Biochemist: The target is gamma-glutamylcyclotransferase from Maritalea: MSTYFYFAYGSNLLNERLQNRCPTARPVANAFAPGYGVNFGKIGHDDHGGSGKGTIFKSDNANERVYGVVYEMHLEEASILDRIEGIHLTLPTTYIRDANFLVHTDAGDQFQTVTYIAEPDQTPPKPYQWYWALCLSGAIQNDLPKAHQEHLASFEHMPDPDPQRPGKLEAEMLLKKAGFDYLLGPEAA

The starting minibinder is: KKYMTKEEVEEKMELIEELKEEILELLEEAEKSPDGEPTPETLEKILNLKDEIIEILDDLDDYFDDN

Backbone model:
Amino acid sequence: MSTYFYFAYGSNLLNERLQNRCPTARPVANAFAPGYGVNFGKIGHDDHGGSGKGTIFKSDNANERVYGVVYEMHLEEASILDRIEGIHLTLPTTYIRDANFLVHTDAGDQFQTVTYIAEPDQTPPKPYQWYWALCLSGAIQNDLPKAHQEHLASFEHMPDPDPQRPGKLEAEMLLKKAGFDYLLGPEAA
Amino acid sequence: KKYMTKEEVEEKMELIEELKEEILELLEEAEKSPDGEPTPETLEKILNLKDEIIEILDDLDDYFDDN
């Protein structure tokens, strides 16, 4: 079956998260993009003003790097991934697909990847704790550089105001299954 | 937006897991063939199982506004 490469840098760093949507996704390399930073500056769209969501941006610091995981994807899953990233919504804050995103391994290999980028907002809401935990757990699970794990860990986050949100419930179950429920604080009521 | 209990979300996630296991088994069997490709019948099964996963994800609606 034909395949392509996807570069994950956010919640899809947790293998179980991506595989719950794209069951044949396979992690094939840790990689980075030089001159890029990562933050939670993409505005999410939900009924409480939204979680900050992961995005990347060109950094003024040429030594900054975003680290992530290259997944091998079956080509028929491209439309599924596009849908879960919401590119069909055509809102100003919607992710835009970049099909020519170049990433590198420490061994000097290169991958031309698909990834999803939104312009970071100047004052984004904090990520929900469950979303932040997905990103951090994925970085730990894949053994991304410790400094990158510490950078992700340093972001402030907030409890999700909706205890019944299906996405929160899914995330918490995935985190528990993967052994990362310790990243969640006391249960928000 | 449709209300869904924690138990209903758990059931749907278990069903997705079962469908994923089935797809992976079919792909593993196809990799044992001389060309590593599924037969047309096996490919149809895989595509139908992926469609079932998509339908479950649509039922969970809030999944599709997330990175």
């Amino acid at each position: 079956m034909s395949t392509y490469f996807y570069f994950a840098y956010g919640s899809n760093l947790l293998n179980e998260r991506l595989q719950n949507r794209c069951p044949t996704a396979r992690p094939v390399a840790n990689a980075f993009a030089p001159g890029y930073g990562v933050n939670f500056g993409k505005i999410g769209h939900d009924d409480h003003g939204g979680s900050g969501k992961g995005t990347i941006f060109k950094s003024d610091n040429a030594n900054e790097r975003v680290y992530g995981v290259v997944y091998e994807m079956h080509l028929e899953e491209a439309s599924i991934l596009d849908r879960i990233e919401g590119i069909h919504l055509t809102l100003p804050t919607t992710y835009i697909r970049d099909a020519n995103f170049l990433v590198h391994t420490d061994a000097g290999d290169q991958f031309q990847t698909v990834t999803y980028i939104a312009e970071p907002d100047q004052t984004p809401p904090k990520p929900y704790q469950w979303y932040w935990a997905l990103c951090l757990s994925g970085a730990i699970q894949n053994d991304l550089p410790k400094a990158h794990q510490e950078h992700l860990a340093s972001f402030e986050h907030m409890p999700d105001p909706d205890p019944q949100r299906p996405g929160k419930l899914e995330a918490e179950m995935l985190l528990k299954k993967a052994g990362f429920d310790y990243l969640l604080g006391p249960e928000a009521a | 937006k449709k209300y869904m209990t924690k138990e209903e979300v758990e059931e749907k996630m278990e069903l997705i897991e079962e469908l994923k296991e089935e797809i992976l088994e079919l792909l593993e069997e196809a990799e044992k063939s001389p060309d590593g490709e599924p037969t047309p019948e096996t490919l149809e099964k895989i595509l139908n199982l992926k469609d079932e996963i998509i339908e479950i994800l649509d039922d969970l609606d809030d999944y599709f506004d997330d990175n």

Structural biologist: However plausible they seem, all the structures and binding effects here are computed, not measured.

Biochemist: If F64I were the only difference from the starting design, would predicted binding stay the same?

Structural biologist: Yes, about the same. The binder's loop residue Phe64 rests against target Ile84, while the smaller isoleucine only grazes Ile84, Gly86 and Leu89. Backbone hydrogen bonds gained at binder Asn67 may compensate. The starting design remains the incumbent.

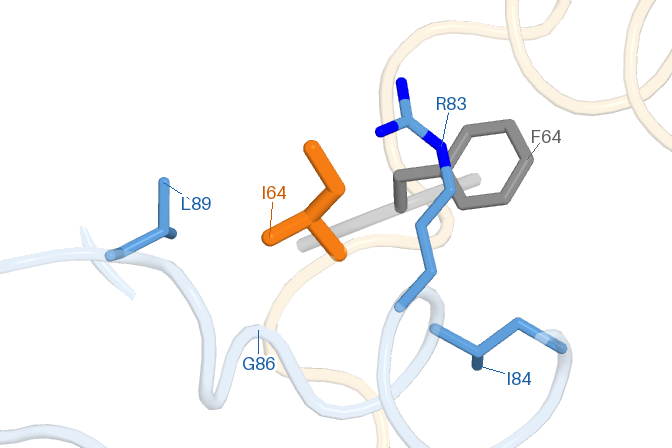
F64I beside target Arg83, Ile84, Gly86 and Leu89, with the old side chain gray, the new one orange and target residues blue. Throughout, dashed lines are the polar contacts of just the one model drawn; only those that persist from model to model count as bonds in the text.

Biochemist: Would I regret ordering K20L with D58T, going by predicted binding?

Structural biologist: Probably; it gets worse. In the incumbent, Lys20 on the first helix lies against target Pro23, and Asp58 on the second forms a salt bridge with target Arg83. Threonine cannot supply that charge, but this candidate has no reliable placement on the target, and neither edit can be blamed alone.

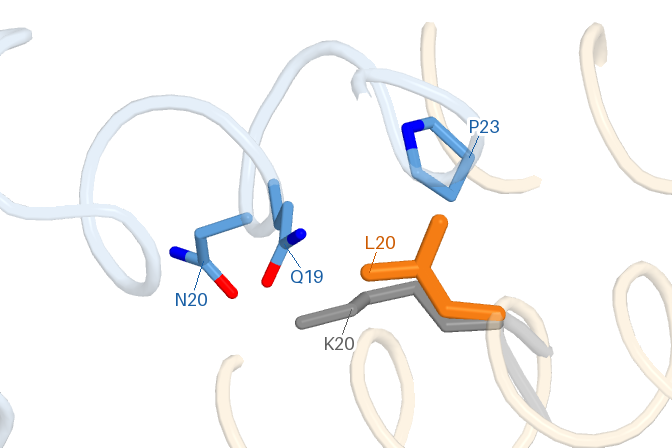
K20L near target Gln19, Asn20 and Pro23, with the candidate laid onto the earlier design's pose.

Biochemist: Does E17W leave the predicted affinity intact?

Structural biologist: Yes, essentially. Glu17 on the binder's first helix pairs with target Lys177, which tryptophan merely brushes. That salt bridge seems dispensable, or is offset by new packing elsewhere. Glu17 stays.

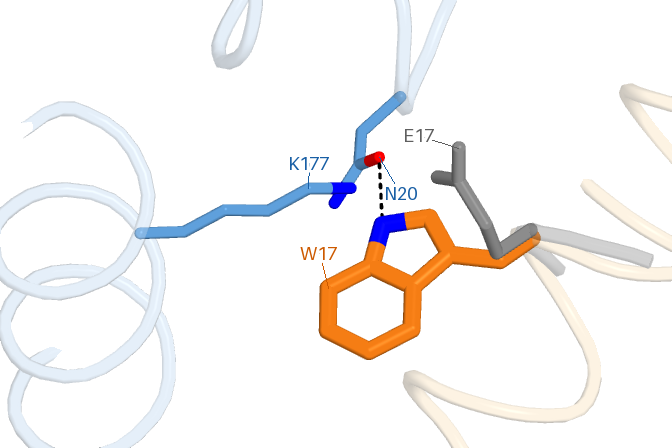
E17W with target Asn20 and Lys177.

Biochemist: What's K50R likely to do to binding?

Structural biologist: Likely very little. Lys50, on the binder's second helix, forms salt bridges with target Glu76 and Glu77. Arginine keeps the Glu77 bridge and leans on Ile80, so either positive side chain appears to suit this acidic patch. The incumbent stands.

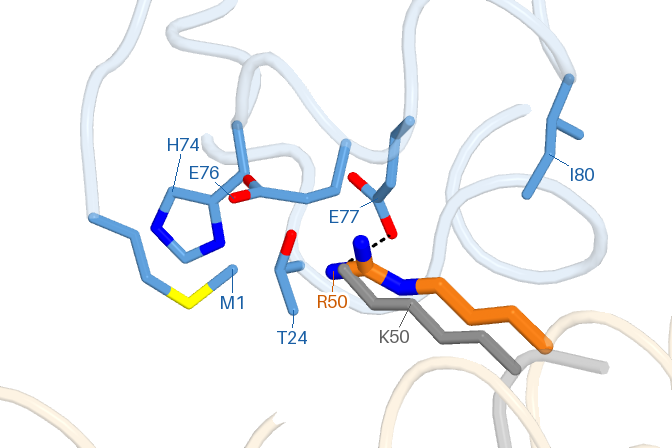
K50R among target Met1, Thr24, His74, Glu76, Glu77 and Ile80.

Biochemist: If Y3F and N67L were the only differences, would computed binding hold steady?

Structural biologist: Yes, roughly. Near the binder's N-terminus, phenylalanine touches target Gln164 just as tyrosine does. At the C-terminus, leucine gives up asparagine's hydrogen bond to target Tyr95 but nestles among Tyr6, Tyr9, Tyr95 and Tyr116, perhaps an even trade. Neither edit is kept.

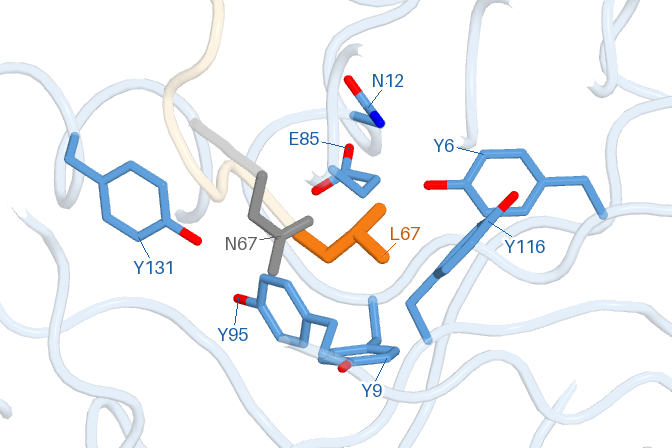
N67L among target Tyr6, Tyr9, Asn12, Glu85, Tyr95, Tyr116 and Tyr131.

Biochemist: Is D65P an order I'd regret?

Structural biologist: Not really; predicted binding hardly moves. Asp65 in the binder's tail only skims the target around His45 and Lys53, and proline makes similarly faint contact with Lys53, Ile84 and Tyr131. There seems little to lose at this stage, and Asp65 stays.

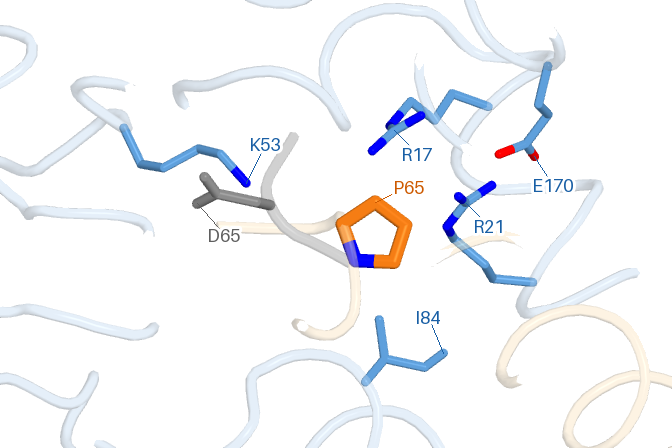
D65P near target Arg17, Arg21, Lys53, Ile84 and Glu170, with the old binder laid onto the new pose.

Biochemist: Does modelled affinity survive Y63H?

Structural biologist: Yes, it is about level. Tyr63, in the same tail, sits against target Pro166, whereas histidine hydrogen-bonds to the backbone of target His45. The tail apparently has alternative ways to settle. The incumbent is unchanged.

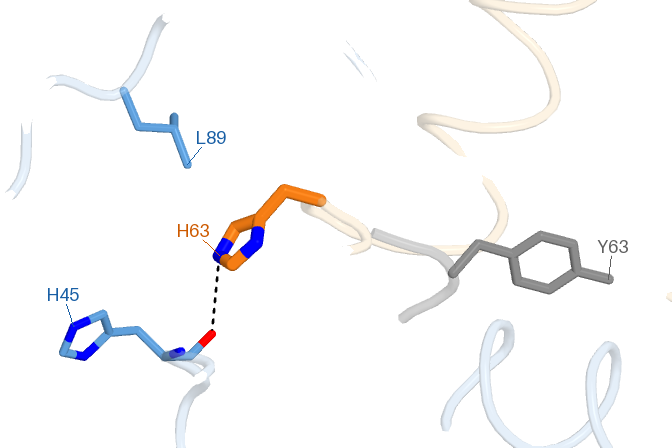
Y63H near target His45 and Leu89, with the old binder laid onto the new pose.

Biochemist: What should I expect from D58E?

Structural biologist: Likely stronger binding. Glutamate keeps the salt bridge to target Arg83 with an extra methylene of reach. Nearby, binder Ile54 gains contact with target Ile84, and binder Leu60 meets target Glu170 and forms a backbone hydrogen bond with Gly167. The longer link may let the second helix seat better. This becomes the incumbent.

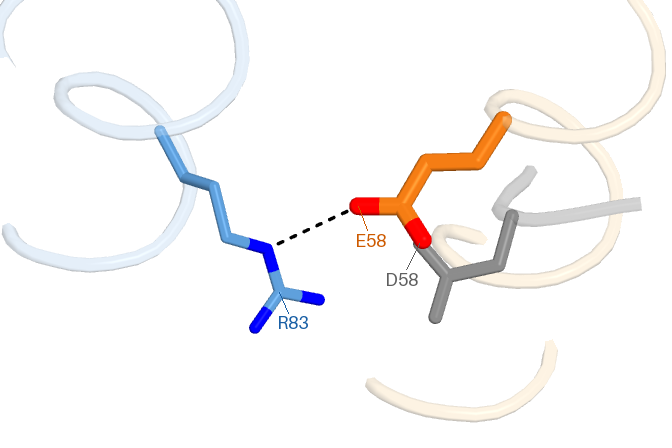
D58E with target Arg83.

Biochemist: If F64I were the only difference from this new incumbent, would predicted binding remain the same?

Structural biologist: No, it would decrease. Binder Phe64 now lies against target His45, Gly86 and Leu89, while isoleucine scarcely reaches Lys53 and Ile84. The ring seems to contribute more in this arrangement, which would explain why a previously neutral edit now costs something. Phe64 stays.

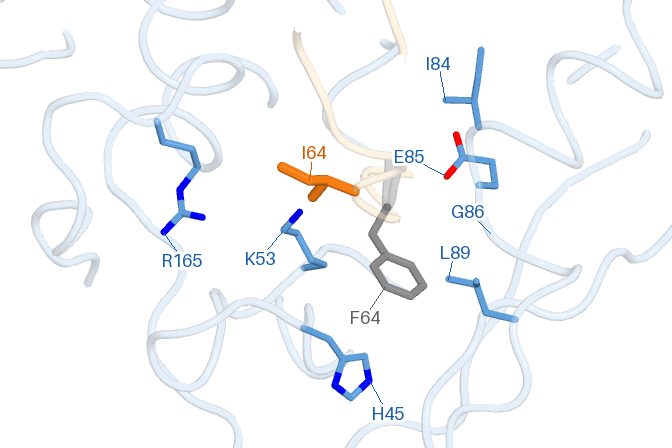
F64I among target His45, Lys53, Ile84, Glu85, Gly86, Leu89 and Arg165.

Biochemist: Would I regret ordering K20R with L60I?

Structural biologist: No, the pair improves predicted binding. Lys20 simply rests on target Pro23; arginine keeps that contact and hydrogen-bonds to target Gln19 and the Pro23 backbone, as its guanidinium group is well suited to do. Ile60 retains target Pro166 but loses leucine's contacts with Glu170 and Gly167. Arginine is the tempting explanation, though neither edit is isolated. Both enter the incumbent.

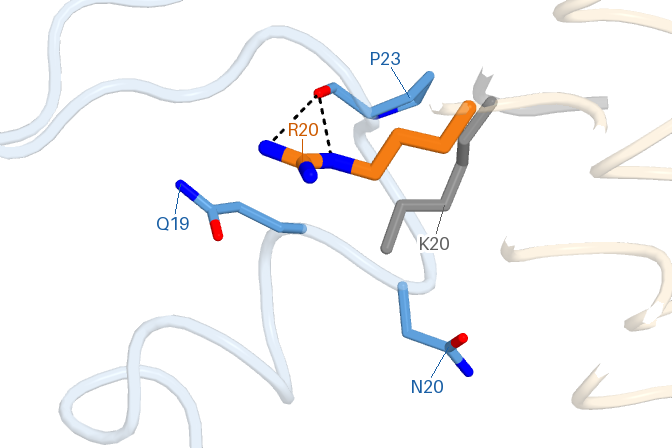
K20R with target Gln19, Asn20 and Pro23.

Biochemist: Does N67T leave computed affinity intact?

Structural biologist: Yes, more or less. Threonine loses the terminal asparagine's hydrogen bonds to target Tyr9, Tyr116 and Tyr131, but keeps those to Tyr6, Ser11 and Glu85. As with leucine earlier, backbone bonding and packing among tyrosines may matter more than the exact side chain. Asn67 stays.

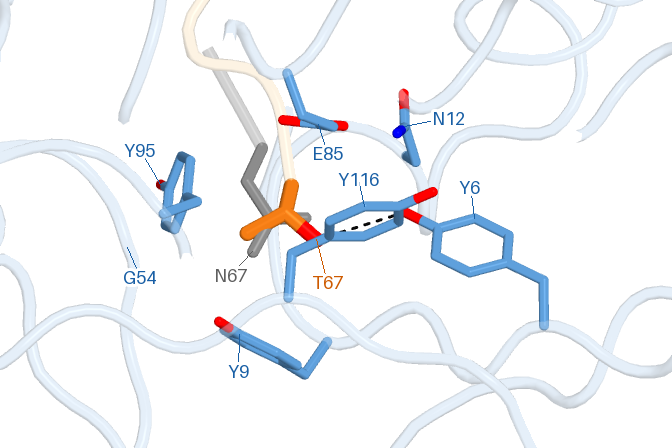
N67T among target Tyr6, Tyr9, Asn12, Gly54, Glu85, Tyr95 and Tyr116.

Biochemist: What's L27K likely to do?

Structural biologist: Likely diminish binding. Leu27 on the first helix lightly touches target Met1, Thr24 and His74. Lysine presses closer to Thr24 and His74, but binder Lys50 loses its hydrogen bond to His74, and binder Asp66 its salt bridge to target Arg21. A second positive charge may disturb the site Lys50 uses. Leu27 stays.

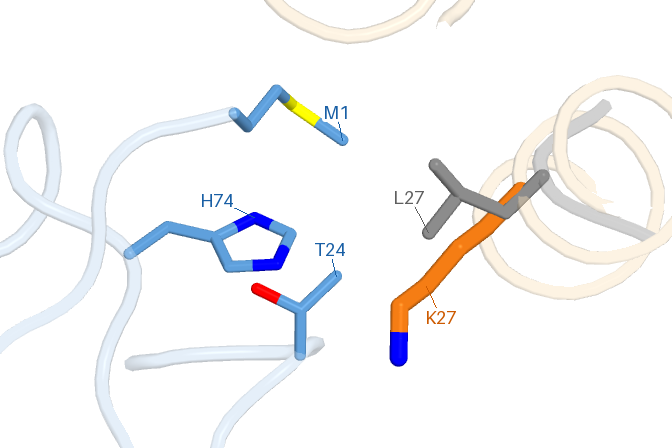
L27K with target Met1, Thr24 and His74.

Biochemist: With V9L as the only difference, would modelled binding stay the same?

Structural biologist: Yes, about the same. Val9 on the first helix meets a hydrophobic patch formed by target Leu169 and Met173. Leucine covers it too and also reaches Glu170, with no evident benefit. Valine seems sufficient and stays.

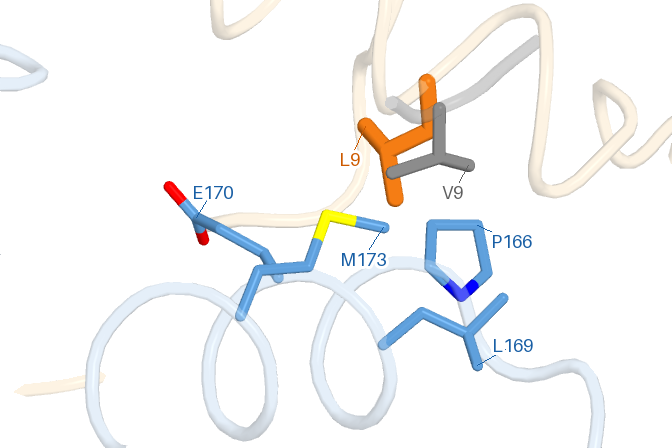
V9L with target Pro166, Leu169, Glu170 and Met173.

Biochemist: Is R20Y with L43N something I'd regret ordering?

Structural biologist: Probably; predicted binding gets far worse. Tyrosine contacts target Pro23, Glu77 and Ile80 but lacks arginine's hydrogen bonds to Gln19 and Pro23. On the second helix, Leu43 rests on target Met1, whereas polar asparagine finds no lasting partner. Either loss could matter, and both edits are dropped.

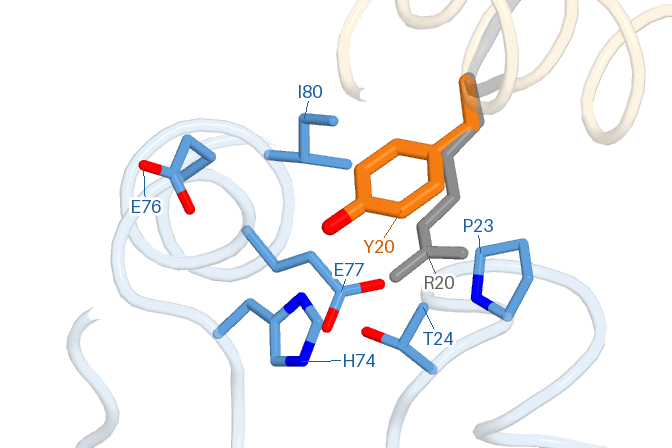
R20Y near target Pro23, Thr24, His74, Glu76, Glu77 and Ile80, with the old binder laid onto the new pose.

Biochemist: Does K6R leave the predicted affinity as it is?

Structural biologist: No, it actually increases. Lys6, early in the first helix, lies against target Met173. Arginine instead lies along Leu169 and forms a salt bridge with Glu172, which presumably outweighs coming near the target's positive Lys168. This is the new incumbent.

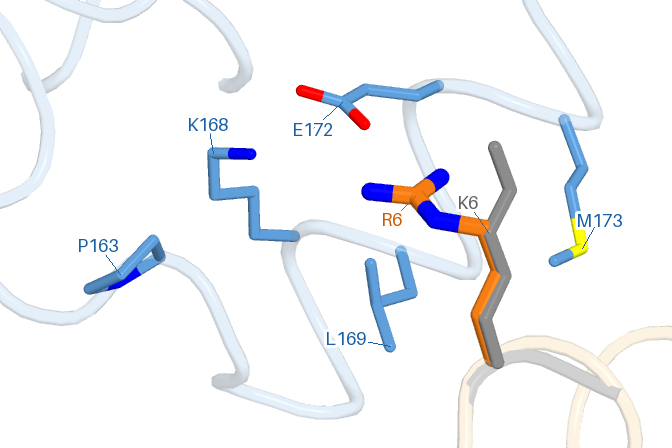
K6R among target Pro163, Lys168, Leu169, Glu172 and Met173.

Biochemist: What are L24R and K50I likely to do together?

Structural biologist: Likely weaken binding greatly. Binder Leu24 just grazes target Pro23, and arginine there makes no stable contact. Ile50 touches only target Ile80, forfeiting lysine's salt bridges to Glu76 and Glu77 and hydrogen bonds to Thr24 and His74. That is a plausible cause, since Arg50 keeps the charge and is tolerated, but L24R could also contribute. Neither is kept.

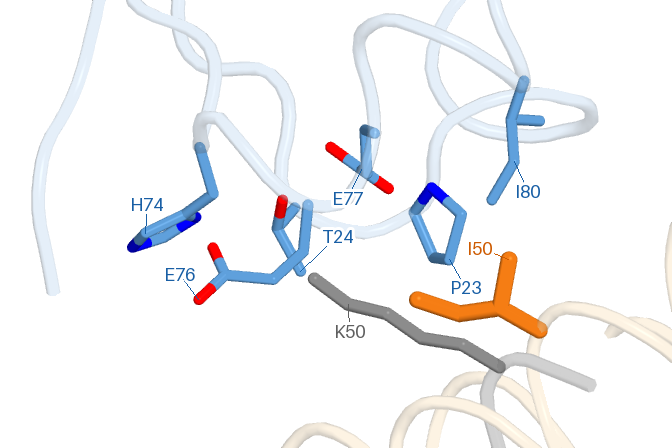
K50I among target Pro23, Thr24, His74, Glu76, Glu77 and Ile80.

Biochemist: If L57M were the only difference, would computed binding remain the same?

Structural biologist: No, it would increase. Leu57 on the second helix contacts target Arg21. Methionine keeps that and extends to Asn20 and Glu170, while binder Val9 and Met13 gain contacts with target Glu170 and Met173, respectively. A flexible, unbranched chain probably fills this space better. It joins the incumbent.

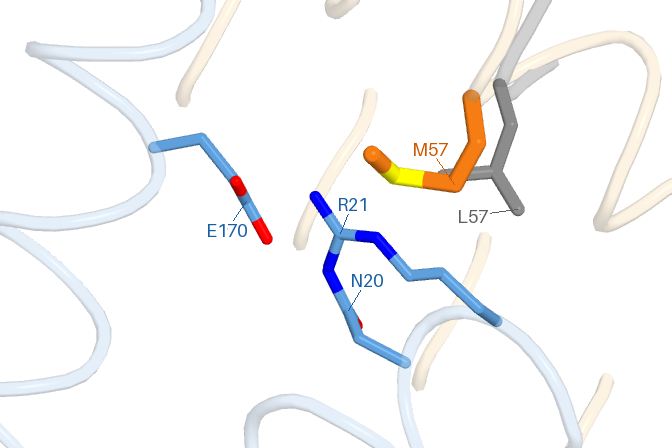
L57M with target Asn20, Arg21 and Glu170.

Biochemist: Would I regret ordering V9Y with F64W?

Structural biologist: Probably; predicted binding is much worse. Binder Val9 fits against target Pro166, Leu169, Glu170 and Met173, and binder Phe64 against target Ile84. Both replacements are bulkier, so crowding is conceivable, but the candidate cannot be placed with confidence, and no contacts reveal which edit is responsible. The incumbent stands.

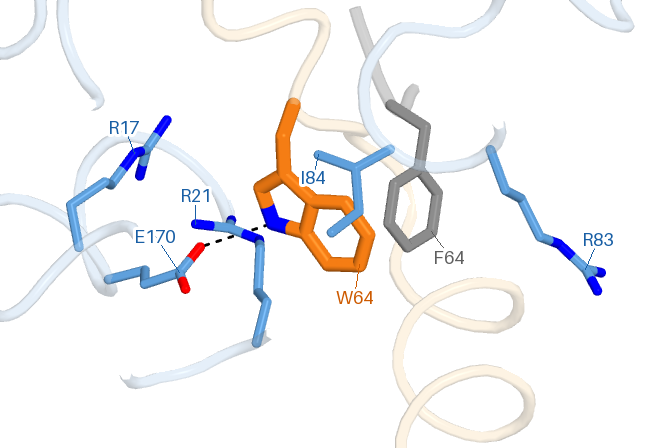
F64W near target Arg17, Arg21, Arg83, Ile84 and Glu170.

Biochemist: Which design comes out best overall?

Structural biologist: The one carrying K6R, K20R, L57M, D58E and L60I. It is predicted to bind far better than the start, with a confidently modelled interface: KKYMTREEVEEKMELIEELREEILELLEEAEKSPDGEPTPETLEKILNLKDEIIEIMEDIDDYFDDN

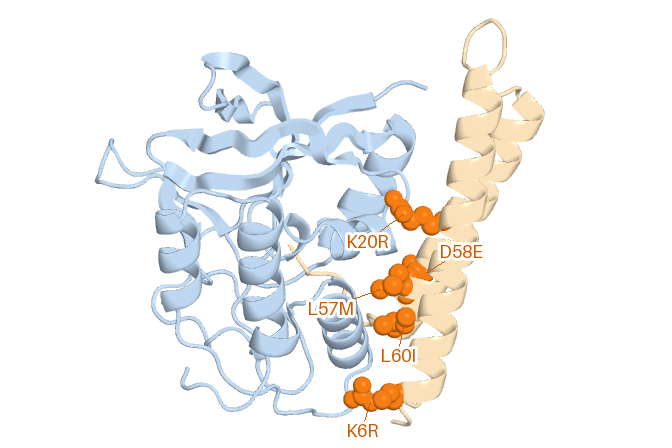
The whole final complex, with the target pale blue, the binder pale orange and side chains that differ from the start as orange spheres.

Biochemist: So what does this target want from a binder?

Structural biologist: The predictions favor hydrophobic contacts flanked by long, charged side chains. On the binder's first helix, Val9 and Met13 cover the target surface around Leu169 and Met173. Arg6 reaches target Glu172, and Arg20, favored together with Ile60, hydrogen-bonds to the backbone of target Pro23.

On the second helix, they favor a positive residue at 50 facing target Glu76 and Glu77, methionine at 57 beside target Asn20 and Arg21, and glutamate at 58 for target Arg83. In the tail, they favor phenylalanine at 64, while position 67 accepts several side chains among the target's tyrosines.

They disfavor lysine at 27 and, once Glu58 is present, isoleucine at 64. With less certainty, because the evidence comes from paired edits, they argue against removing the charges at 20, 50 and 58, putting polar residues at 24 and 43, or introducing larger aromatics at 9 and 64.